# Designing an antibody Fv against a GyrI-like domain

A tryptophan on a helix is the landmark of this binding site, which also takes in neighbouring strands and loops. The target is a GyrI-like small molecule binding domain-containing protein from Candidatus Woykebacteria, and the sequence may be just one of its domains. All structures and binding effects described here come from prediction, not measurement.

Target: MASCRVKPDLSRKPSRFETGARNIVIGVFSARSDSFPQANDFVWADAKSWLKGEGLRALNSSVSLAVFMEPGSRYPMFHITLSVVAEKVA

Starting Fv: VH: EVKLVESGGGLVQPGGSLKLSCATSGFTVNDYFMYWVRQNSEKRLEWVAFIVPNTNFTFYADIVKGRFTISRDNAKNTLYLQMSRLKSEDTAMYYCTRYGIGSSFSTDQKKYINDWGQGTLVTVSA VL: DIQMTQTTSSLSASLGDRVTISCRASQDIDDYLNWYQQKPDGTVKLLIFYASNLQSGVPSRFSGSGSGTDYSLTISNLEQEDIATYFCQQFRSHPSTFGGGTKLEIL

Here is the predicted structure of the unmutated complex.
Amino acid sequence: MASCRVKPDLSRKPSRFETGARNIVIGVFSARSDSFPQANDFVWADAKSWLKGEGLRALNSSVSLAVFMEPGSRYPMFHITLSVVAEKVA
Amino acid sequence: EVKLVESGGGLVQPGGSLKLSCATSGFTVNDYFMYWVRQNSEKRLEWVAFIVPNTNFTFYADIVKGRFTISRDNAKNTLYLQMSRLKSEDTAMYYCTRYGIGSSFSTDQKKYINDWGQGTLVTVSA
Amino acid sequence: DIQMTQTTSSLSASLGDRVTISCRASQDIDDYLNWYQQKPDGTVKLLIFYASNLQSGVPSRFSGSGSGTDYSLTISNLEQEDIATYFCQQFRSHPSTFGGGTKLEIL
């Protein structure tokens, strides 16, 4: 069964003022599942919901994938982490 | 243009070995799940092995574990299947396939990436 | 592993007909299902992904439906080039698995 479990880290703030200055935030979304497509779809859906709910626009993103075998399992376990750099929508 | 071209198939006796190659172009092989899939004489398709993108993790069908090795050469953009201790039931057309799930913040539509080579025939016969 | 079953192995129909090919999974696959066409020369092409999404370049007479464990491919207004074998595949869990195929012949 899929399990899903890390809340975004929203603590980043810009360090300087510019014309058109922005608040830059970073969201981090992860899921762990024996179903890669479920975990992948979950983290992207979670990130999209966060962007919409916070009035943010994605500037950049990255995905990392770790794979491992749990003892006794015939299936690999996938741990997907999606990191999103976002800004407030003007 | 995406291309996958398998080679290395042929006639081999039981107990023999072959190494299959899948030369790819139009994409970076390391960025995708890559599979070997075979089709036997009864036309049934079965996965044989896959390698996980951006890792060295590989997985095998139970019936080939210990006999087959999937590998990837990123410099040559090529996928391999080393087959050893071949049996008559390994006789099949072997396909190299690419699979990926496209994701985007700009659309709700799901996107699926899938490409197949033409196949290379492996015949295991005395 | 998730088993995929296509109970109809062979099917004959006439030009212009509508056919439906069925596929059943041994457990819920959440629409993580593809349909493939294999032409007689061995060429394999994706037709439908995520159970119901038509791949770019595939004629609209192809459609997919179903959910959970039961899925179908429908081909409307059959044409001569539709002579092929059709396979379903689940991609919910690695490794992906295929149905046994349904060979379509046109009378």
């Amino acid at each position: 069964m899929a399990s899903c479990r890390v809340k975004p880290d929203l603590s980043r703030k810009p360090s300087r003022f510019e014309t058109g200055a922005r608040n830059i935030v970073i969201g981090v979304f992860s899921a762990r599942s024996d179903s890669f497509p479920q975990a992948n779809d979950f983290v992207w859906a979670d990130a999209k919901s966060w962007l919409k709910g916070e009035g943010l626009r994605a500037l950049n993103s990255s995905v990392s994938l770790a794979v491992f075998m749990e003892p006794g399992s015939r299936y690999p376990m996938f741990h997907i982490t999606l990191s999103v750099v976002a800004e407030k929508v003007a | 243009e995406v291309k996958l071209v398998e080679s290395g198939g042929g006639l081999v006796q039981p107990g023999g070995s072959l190494k299959l190659s899948c030369a790819t172009s139009g994409f970076t092989v390391n960025d995708y799940f890559m599979y070997w899939v075979r089709q036997n004489s009864e036309k049934r398709l079965e996965w044989v092995a896959f390698i996980v993108p951006n890792t060295n993790f590989t997985f095998y069908a139970d019936i080939v574990k210990g006999r087959f090795t999937i590998s990837r050469d990123n410099a040559k953009n090529t996928l391999y299947l080393q087959m050893s201790r071949l049996k008559s039931e390994d006789t099949a057309m072997y396909y190299c396939t690419r699979y990926g799930i496209g994701s985007s913040f700009s659309t709700d539509q799901k996107k699926y990436i899938n490409d197949w080579g033409q196949g290379t025939l492996v015949t295991v016969s005395a | 592993d998730i088993q995929m079953t296509q109970t109809t192995s062979s099917l004959s129909a006439s030009l212009g007909d509508r056919v439906t090919i069925s596929c059943r999974a041994s457990q819920d696959i959440d629409d993580y299902l593809n349909w493939y066409q294999q032409k007689p020369d061995g060429t394999v092409k994706l037709l439908i992904f995520y159970a119901s999404n038509l791949q770019s370049g595939v004629p609209s007479r192809f459609s997919g439906s179903g959910s959970g464990t039961d899925y179908s491919l429908t081909i409307s207004n059959l044409e001569q080039e539709d002579i092929a074998t059709y396979f379903c595949q689940q991609f919910r869990s690695h490794p992906s698995t295929f149905g046994g195929g349904t060979k379509l012949e046109i009378l």

Binder residues are marked HC (heavy chain) or LC (light chain), and unmarked residues belong to the target. Numbering is sequential along each chain and follows no antibody scheme.

In the starting model, CDR-H3 lies against the target's helical residues, including the tryptophan, W44. CDR-H2 covers the strand residue V67, while the light chain meets P37, Q38 and D41. Each step makes one mutation in the reference, meaning the best design so far.

## 1. HC S104P

We look first at HC S104P. Predicted call: it greatly reduces binding.

In CDR-H3, HC S104 makes a backbone hydrogen bond with target K48. With proline, the complex cannot be modelled reliably. Proline lacks an amide hydrogen and restricts the backbone, so it may disrupt that bond or the shape of the loop. Serine stays.

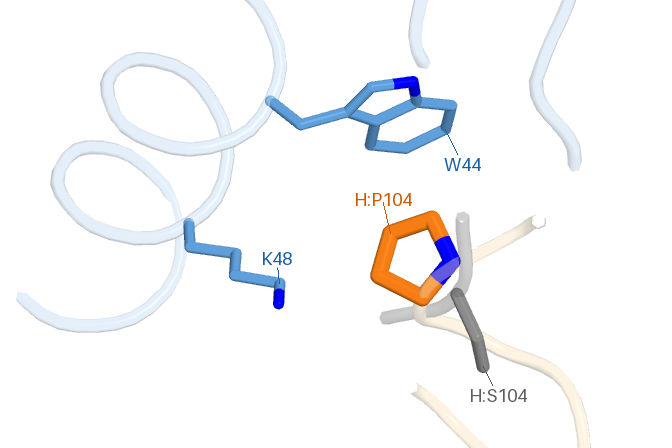
HC S104P beside target W44 and K48, with the old side chain gray, the new one orange and target residues blue. The close-ups each come from a single predicted structure, whose polar contacts are dashed; a bond that most other predictions lack is treated as absent in the text.

## 2. HC F57L

The predicted binding outcome for HC F57L, compared with the reference, is a wash.

Both phenylalanine and leucine at this CDR-H2 position rest against target V67. Leucine presumably offers enough nonpolar surface to stand in for the ring. With nothing gained, the reference keeps phenylalanine.

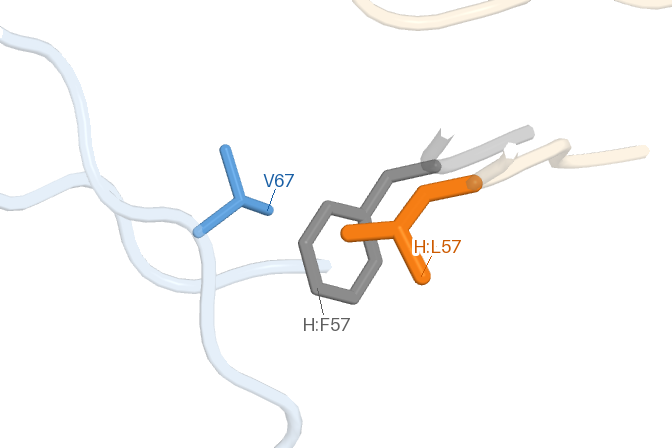
HC F57L beside target V67.

## 3. HC Y99F

HC Y99F appears, in the model, to have essentially no effect on binding.

Neither ring at this CDR-H3 position holds a steady contact with the target. Elsewhere, HC F59 trades V67 for Y75, LC R92 gains a salt bridge to D34, and LC Y50 loses its hydrogen bond to D41. These shifts may offset one another, and the mutation is dropped.

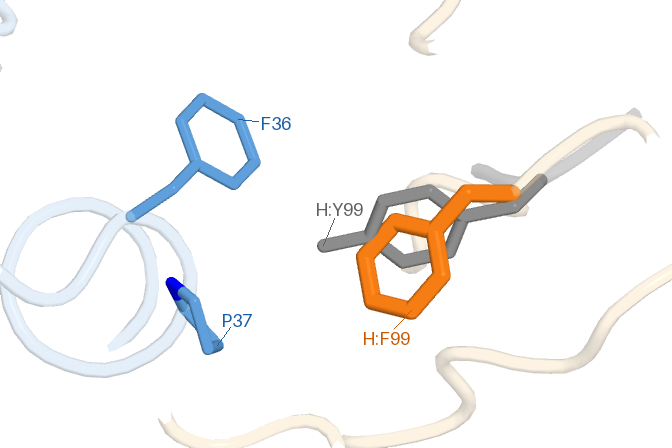
HC Y99F with target F36 and P37.

## 4. LC D30H

Predicted affinity class for LC D30H: unaltered.

This CDR-L1 position makes no lasting target contact with either side chain. HC F33 and HC V52 pick up L65, and HC F57 reaches M69. Meanwhile, HC F59 leaves V67, HC F105 leaves S61, and HC S103 loses its hydrogen bond to N40. Contacts can evidently rearrange without a net benefit. The starting design remains the reference.

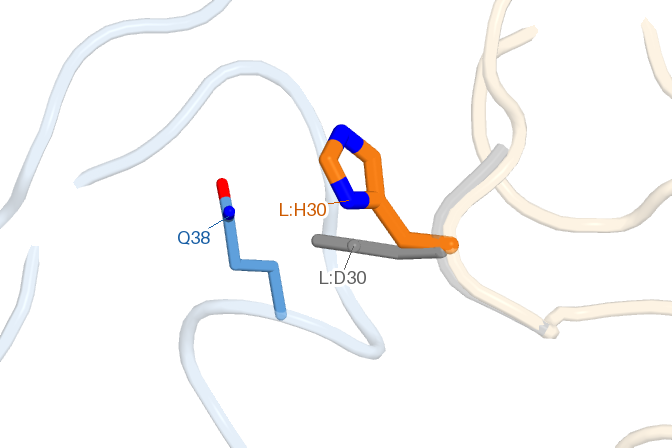
LC D30H with target Q38.

## 5. HC Y99I

Next we look at HC Y99I. Predicted call: it enhances binding.

Isoleucine, like tyrosine, has no steady target contact. HC V52 gains packing against L65, while HC S103 loses its hydrogen bond to N40 and HC F105 loses S61. These contacts do not explain the gain. Since phenylalanine is neutral here, one possibility is that a smaller, branched side chain lets CDR-H3 settle better than a ring does. HC Y99I enters the reference.

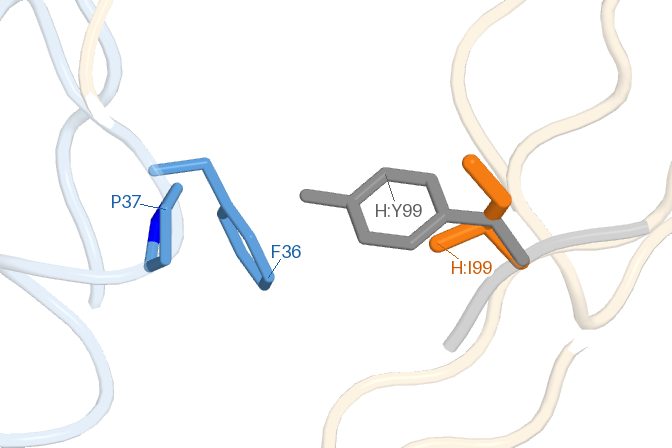
HC Y99I with target F36 and P37.

## 6. LC D30L

Against the new reference, the computed binding outcome for LC D30L is a wash.

Aspartate only grazes target Q38, and leucine does the same. Together with the histidine result, this suggests a position at the rim of the interface where side-chain chemistry matters little. Aspartate stays.

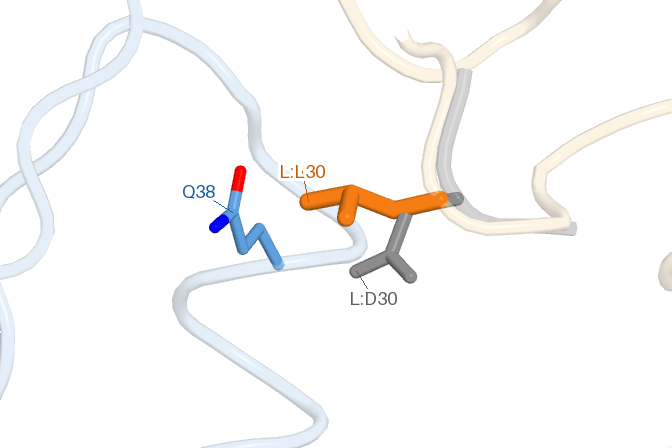
LC D30L beside target Q38.

## 7. LC Y32K

LC Y32K is predicted to impair binding severely.

In CDR-L1, LC Y32 lies against target P37 and Q38 and hydrogen-bonds to D41. The lysine variant has no dependable placement on the target. Lysine could in principle pair with D41, but its flexible chain is probably a poor substitute for a flat ring against proline. The reference keeps tyrosine.

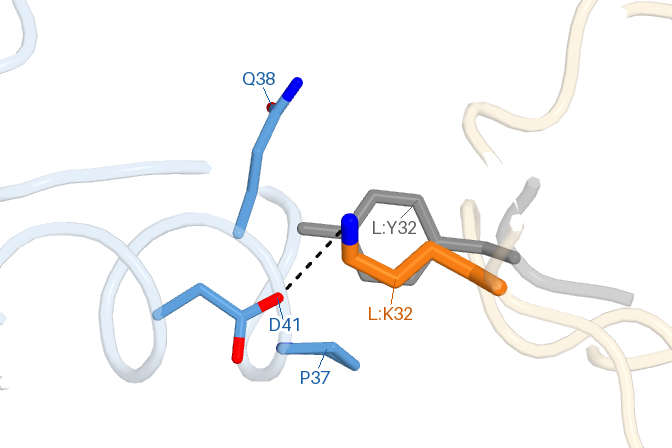
LC Y32K with target P37, Q38 and D41.

## 8. LC F91E

Predicted affinity class for LC F91E: severely compromised.

LC F91, in CDR-L3, also presses against target P37. With glutamate, the model settles on no trustworthy binding arrangement. A likely reason is that the mutation removes nonpolar packing and puts a charge beside a proline ring that cannot compensate for it. It is discarded.

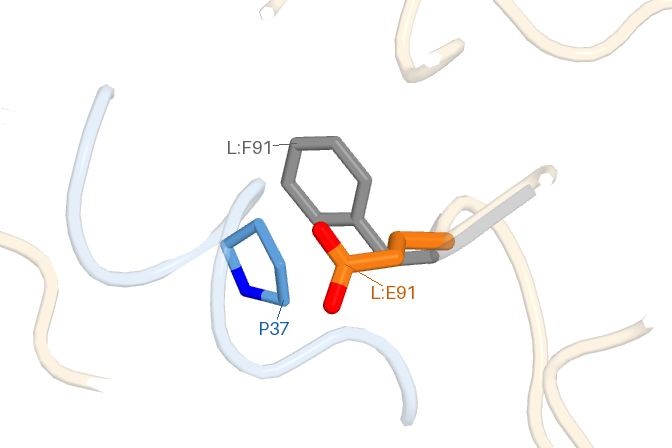
LC F91E with target P37.

## 9. LC F91L

We now look at LC F91L. Predicted call: it greatly reduces binding.

Leucine gives up the packing on target P37 and makes a backbone hydrogen bond with S35, while LC R92 loses its own bond to S35. LC Y50 exchanges its D41 hydrogen bond for contact with P37, LC Y32 gains packing on D41, and HC V52 leaves L65. Hydrophobicity alone seems insufficient here, perhaps because the ring also positions its neighbours. Phenylalanine stays.

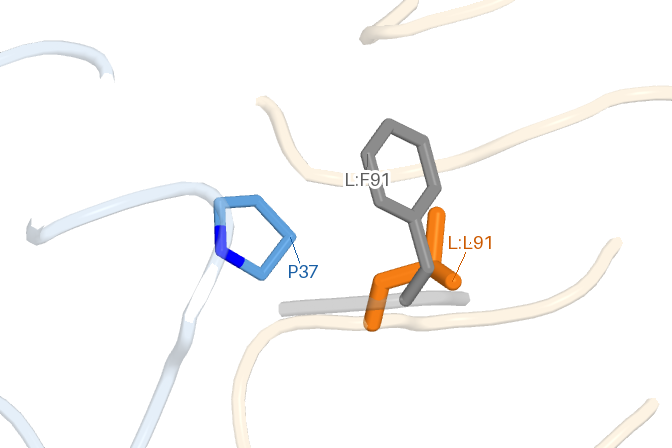
LC F91L with target P37.

## 10. HC F57Y

The predicted binding outcome for HC F57Y, relative to the reference, is a loss.

In the current reference, HC F57 touches target V67, M69 and P76. Tyrosine keeps V67 and hydrogen-bonds to its backbone, but loses M69 and P76. Given that leucine is tolerated in step 2, the polar hydroxyl is the likely problem: a new hydrogen bond need not repay the cost of shedding water and losing packing. The mutation is dropped.

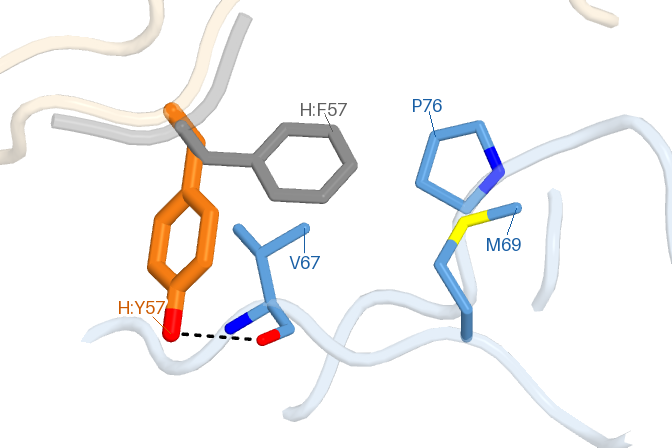
HC F57Y with target V67, M69 and P76.

## 11. HC Y112T

HC Y112T appears, by prediction, to impair binding.

Neither residue at this CDR-H3 position steadily touches the target, yet the salt bridge from HC K110 to D41 disappears. The tyrosine may support the loop and help aim that lysine, so it could matter without a contact of its own. It remains in the reference.

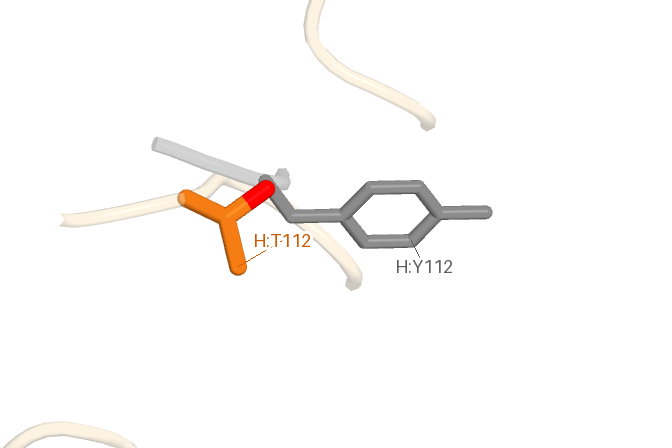
HC Y112T, with no target residue near enough to be drawn.

## 12. LC Y32T

Computed affinity class for LC Y32T: severely compromised.

The variant yields no reliable bound structure. Threonine retains a hydroxyl, but it is probably too short to reach target D41 while covering P37 and Q38 as tyrosine does. The reference is unchanged.

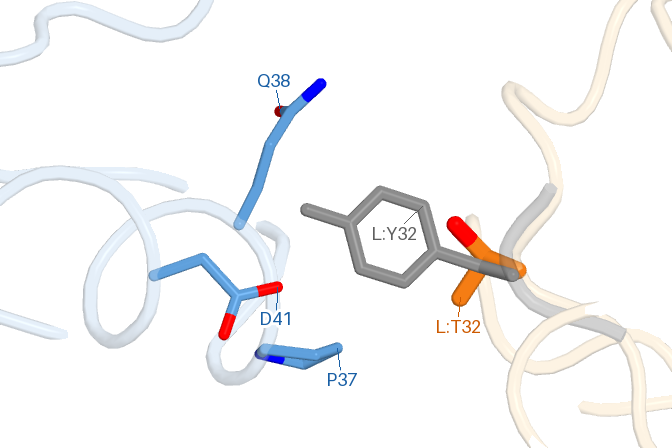
LC Y32T, laid onto the earlier design's pose, with target P37, Q38 and D41.

## 13. HC I101T

We turn to HC I101T. Predicted call: it reduces binding.

HC I101, in CDR-H3, sits against target F36 and P37. Threonine replaces that packing with a hydrogen bond to N40. The HC V52 contact with L65 and the HC K110 salt bridge to D41 also go. Both side chains are beta-branched, so the result suggests that this patch prefers the larger, nonpolar one. Isoleucine stays.

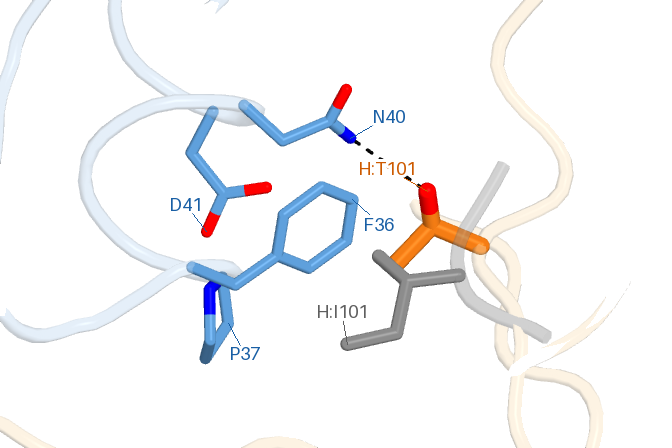
HC I101T with target F36, P37, N40 and D41.

## 14. LC F91V

With the reference as the point of comparison, the modelled binding outcome for LC F91V is a loss.

Valine only brushes target P37, and LC Y50 loses its hydrogen bond to D41. New contacts from HC F33 to L65, LC D30 to Q38 and LC Y32 to D41 apparently cannot compensate. Valine does less harm than the larger leucine, so size alone does not explain the series. The flat aromatic ring seems to fit best and is kept.

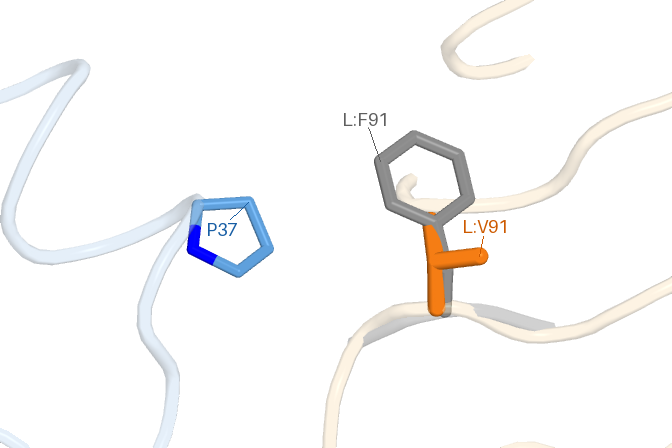
LC F91V with target P37.

## 15. HC D108S

HC D108S is predicted to have essentially no effect on binding.

This CDR-H3 aspartate makes only glancing contact with target K48, and serine makes no steady contact. Opposite charges that scarcely meet may contribute little. The reference retains aspartate.

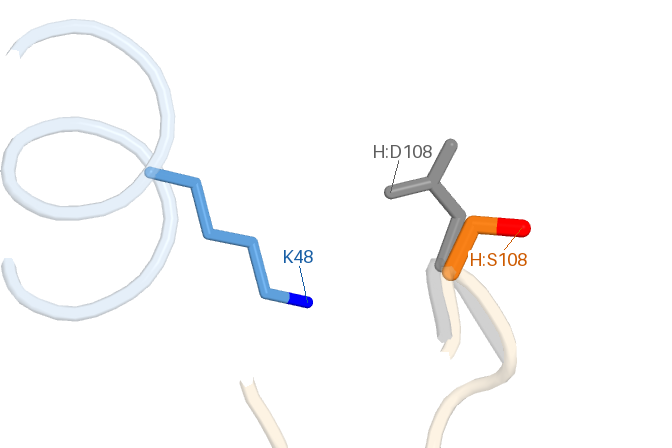
HC D108S with target K48.

## 16. LC Y32R

Predicted affinity class for LC Y32R: severely compromised.

As with lysine and threonine, the Fv cannot be placed with confidence. Neither positive residue succeeds despite the nearby target D41. The inference is that this position depends on tyrosine's combination of a ring against P37 and Q38 with a hydroxyl held at the distance needed for D41. Tyrosine stays.

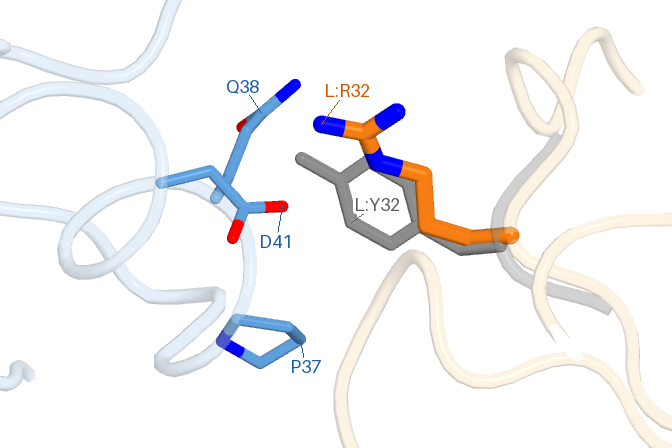
LC Y32R, laid onto the earlier design's pose, with target P37, Q38 and D41.

## 17. HC S103Y

We look next at HC S103Y. Predicted call: it enhances binding.

In the reference, this CDR-H3 serine touches target W44 and hydrogen-bonds to K48. Tyrosine gives up the bond and keeps W44, plausibly offering the indole a broader surface.

Other loop contacts change too. HC S104 and HC T107 lose their backbone hydrogen bonds with K48, HC I101 leaves P37, and HC D108 forms a salt bridge with K48. The gain may reflect aromatic packing, the salt bridge or both. HC S103Y joins HC Y99I in the reference.

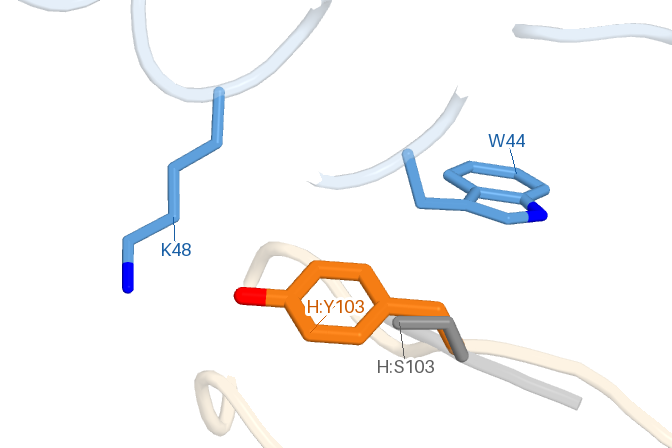
HC S103Y with target W44 and K48.

## 18. LC H94L

The predicted binding outcome for LC H94L, compared with the reference, is a gain.

In CDR-L3, histidine contacts target Y75 and F78. Leucine keeps both and adds P76. A nonpolar side chain probably suits this patch of aromatic rings and proline better than the polar imidazole does. The mutation is carried forward.

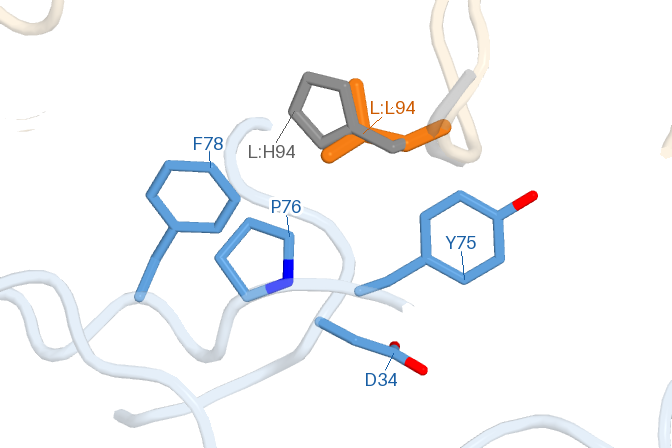
LC H94L with target D34, Y75, P76 and F78.

## The resulting design

The best design combines HC Y99I/S103Y with LC H94L. It is predicted to bind far better than the start, and its interface is modelled with confidence.

Final Fv: VH: EVKLVESGGGLVQPGGSLKLSCATSGFTVNDYFMYWVRQNSEKRLEWVAFIVPNTNFTFYADIVKGRFTISRDNAKNTLYLQMSRLKSEDTAMYYCTRIGIGYSFSTDQKKYINDWGQGTLVTVSA VL: DIQMTQTTSSLSASLGDRVTISCRASQDIDDYLNWYQQKPDGTVKLLIFYASNLQSGVPSRFSGSGSGTDYSLTISNLEQEDIATYFCQQFRSLPSTFGGGTKLEIL

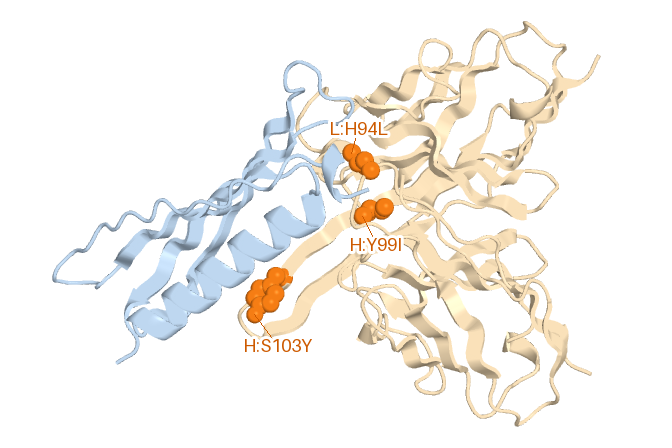
The whole final complex, with the target pale blue, the binder pale orange and the side chains of HC Y99I/S103Y and LC H94L as orange spheres.

## What this target wants from a binder

Around target F36, P37 and D41, the predictions favor tyrosine at LC 32, phenylalanine at LC 91 and nonpolar isoleucine at HC 101. LC Y50 and HC K110 provide further polar partners for D41, with HC Y112 possibly supporting the lysine.

At W44, they favor tyrosine over serine at HC 103. HC F105, never mutated, lies across W44 and its neighbours. HC D108 pairs with K48 in the final model, so its earlier tolerance of serine may no longer hold. Isoleucine is preferred to an aromatic ring at HC 99, apparently for indirect reasons.

Across V67, Y75, P76 and F78, the predictions favor nonpolar packing: leucine at LC 94, and phenylalanine or leucine at HC 57. LC 30 tolerates both replacements tried.

They argue against proline at HC 104, charged or smaller replacements for the rings at LC 32 and LC 91, and trading nonpolar packing for a hydrogen bond at HC 57 or HC 101.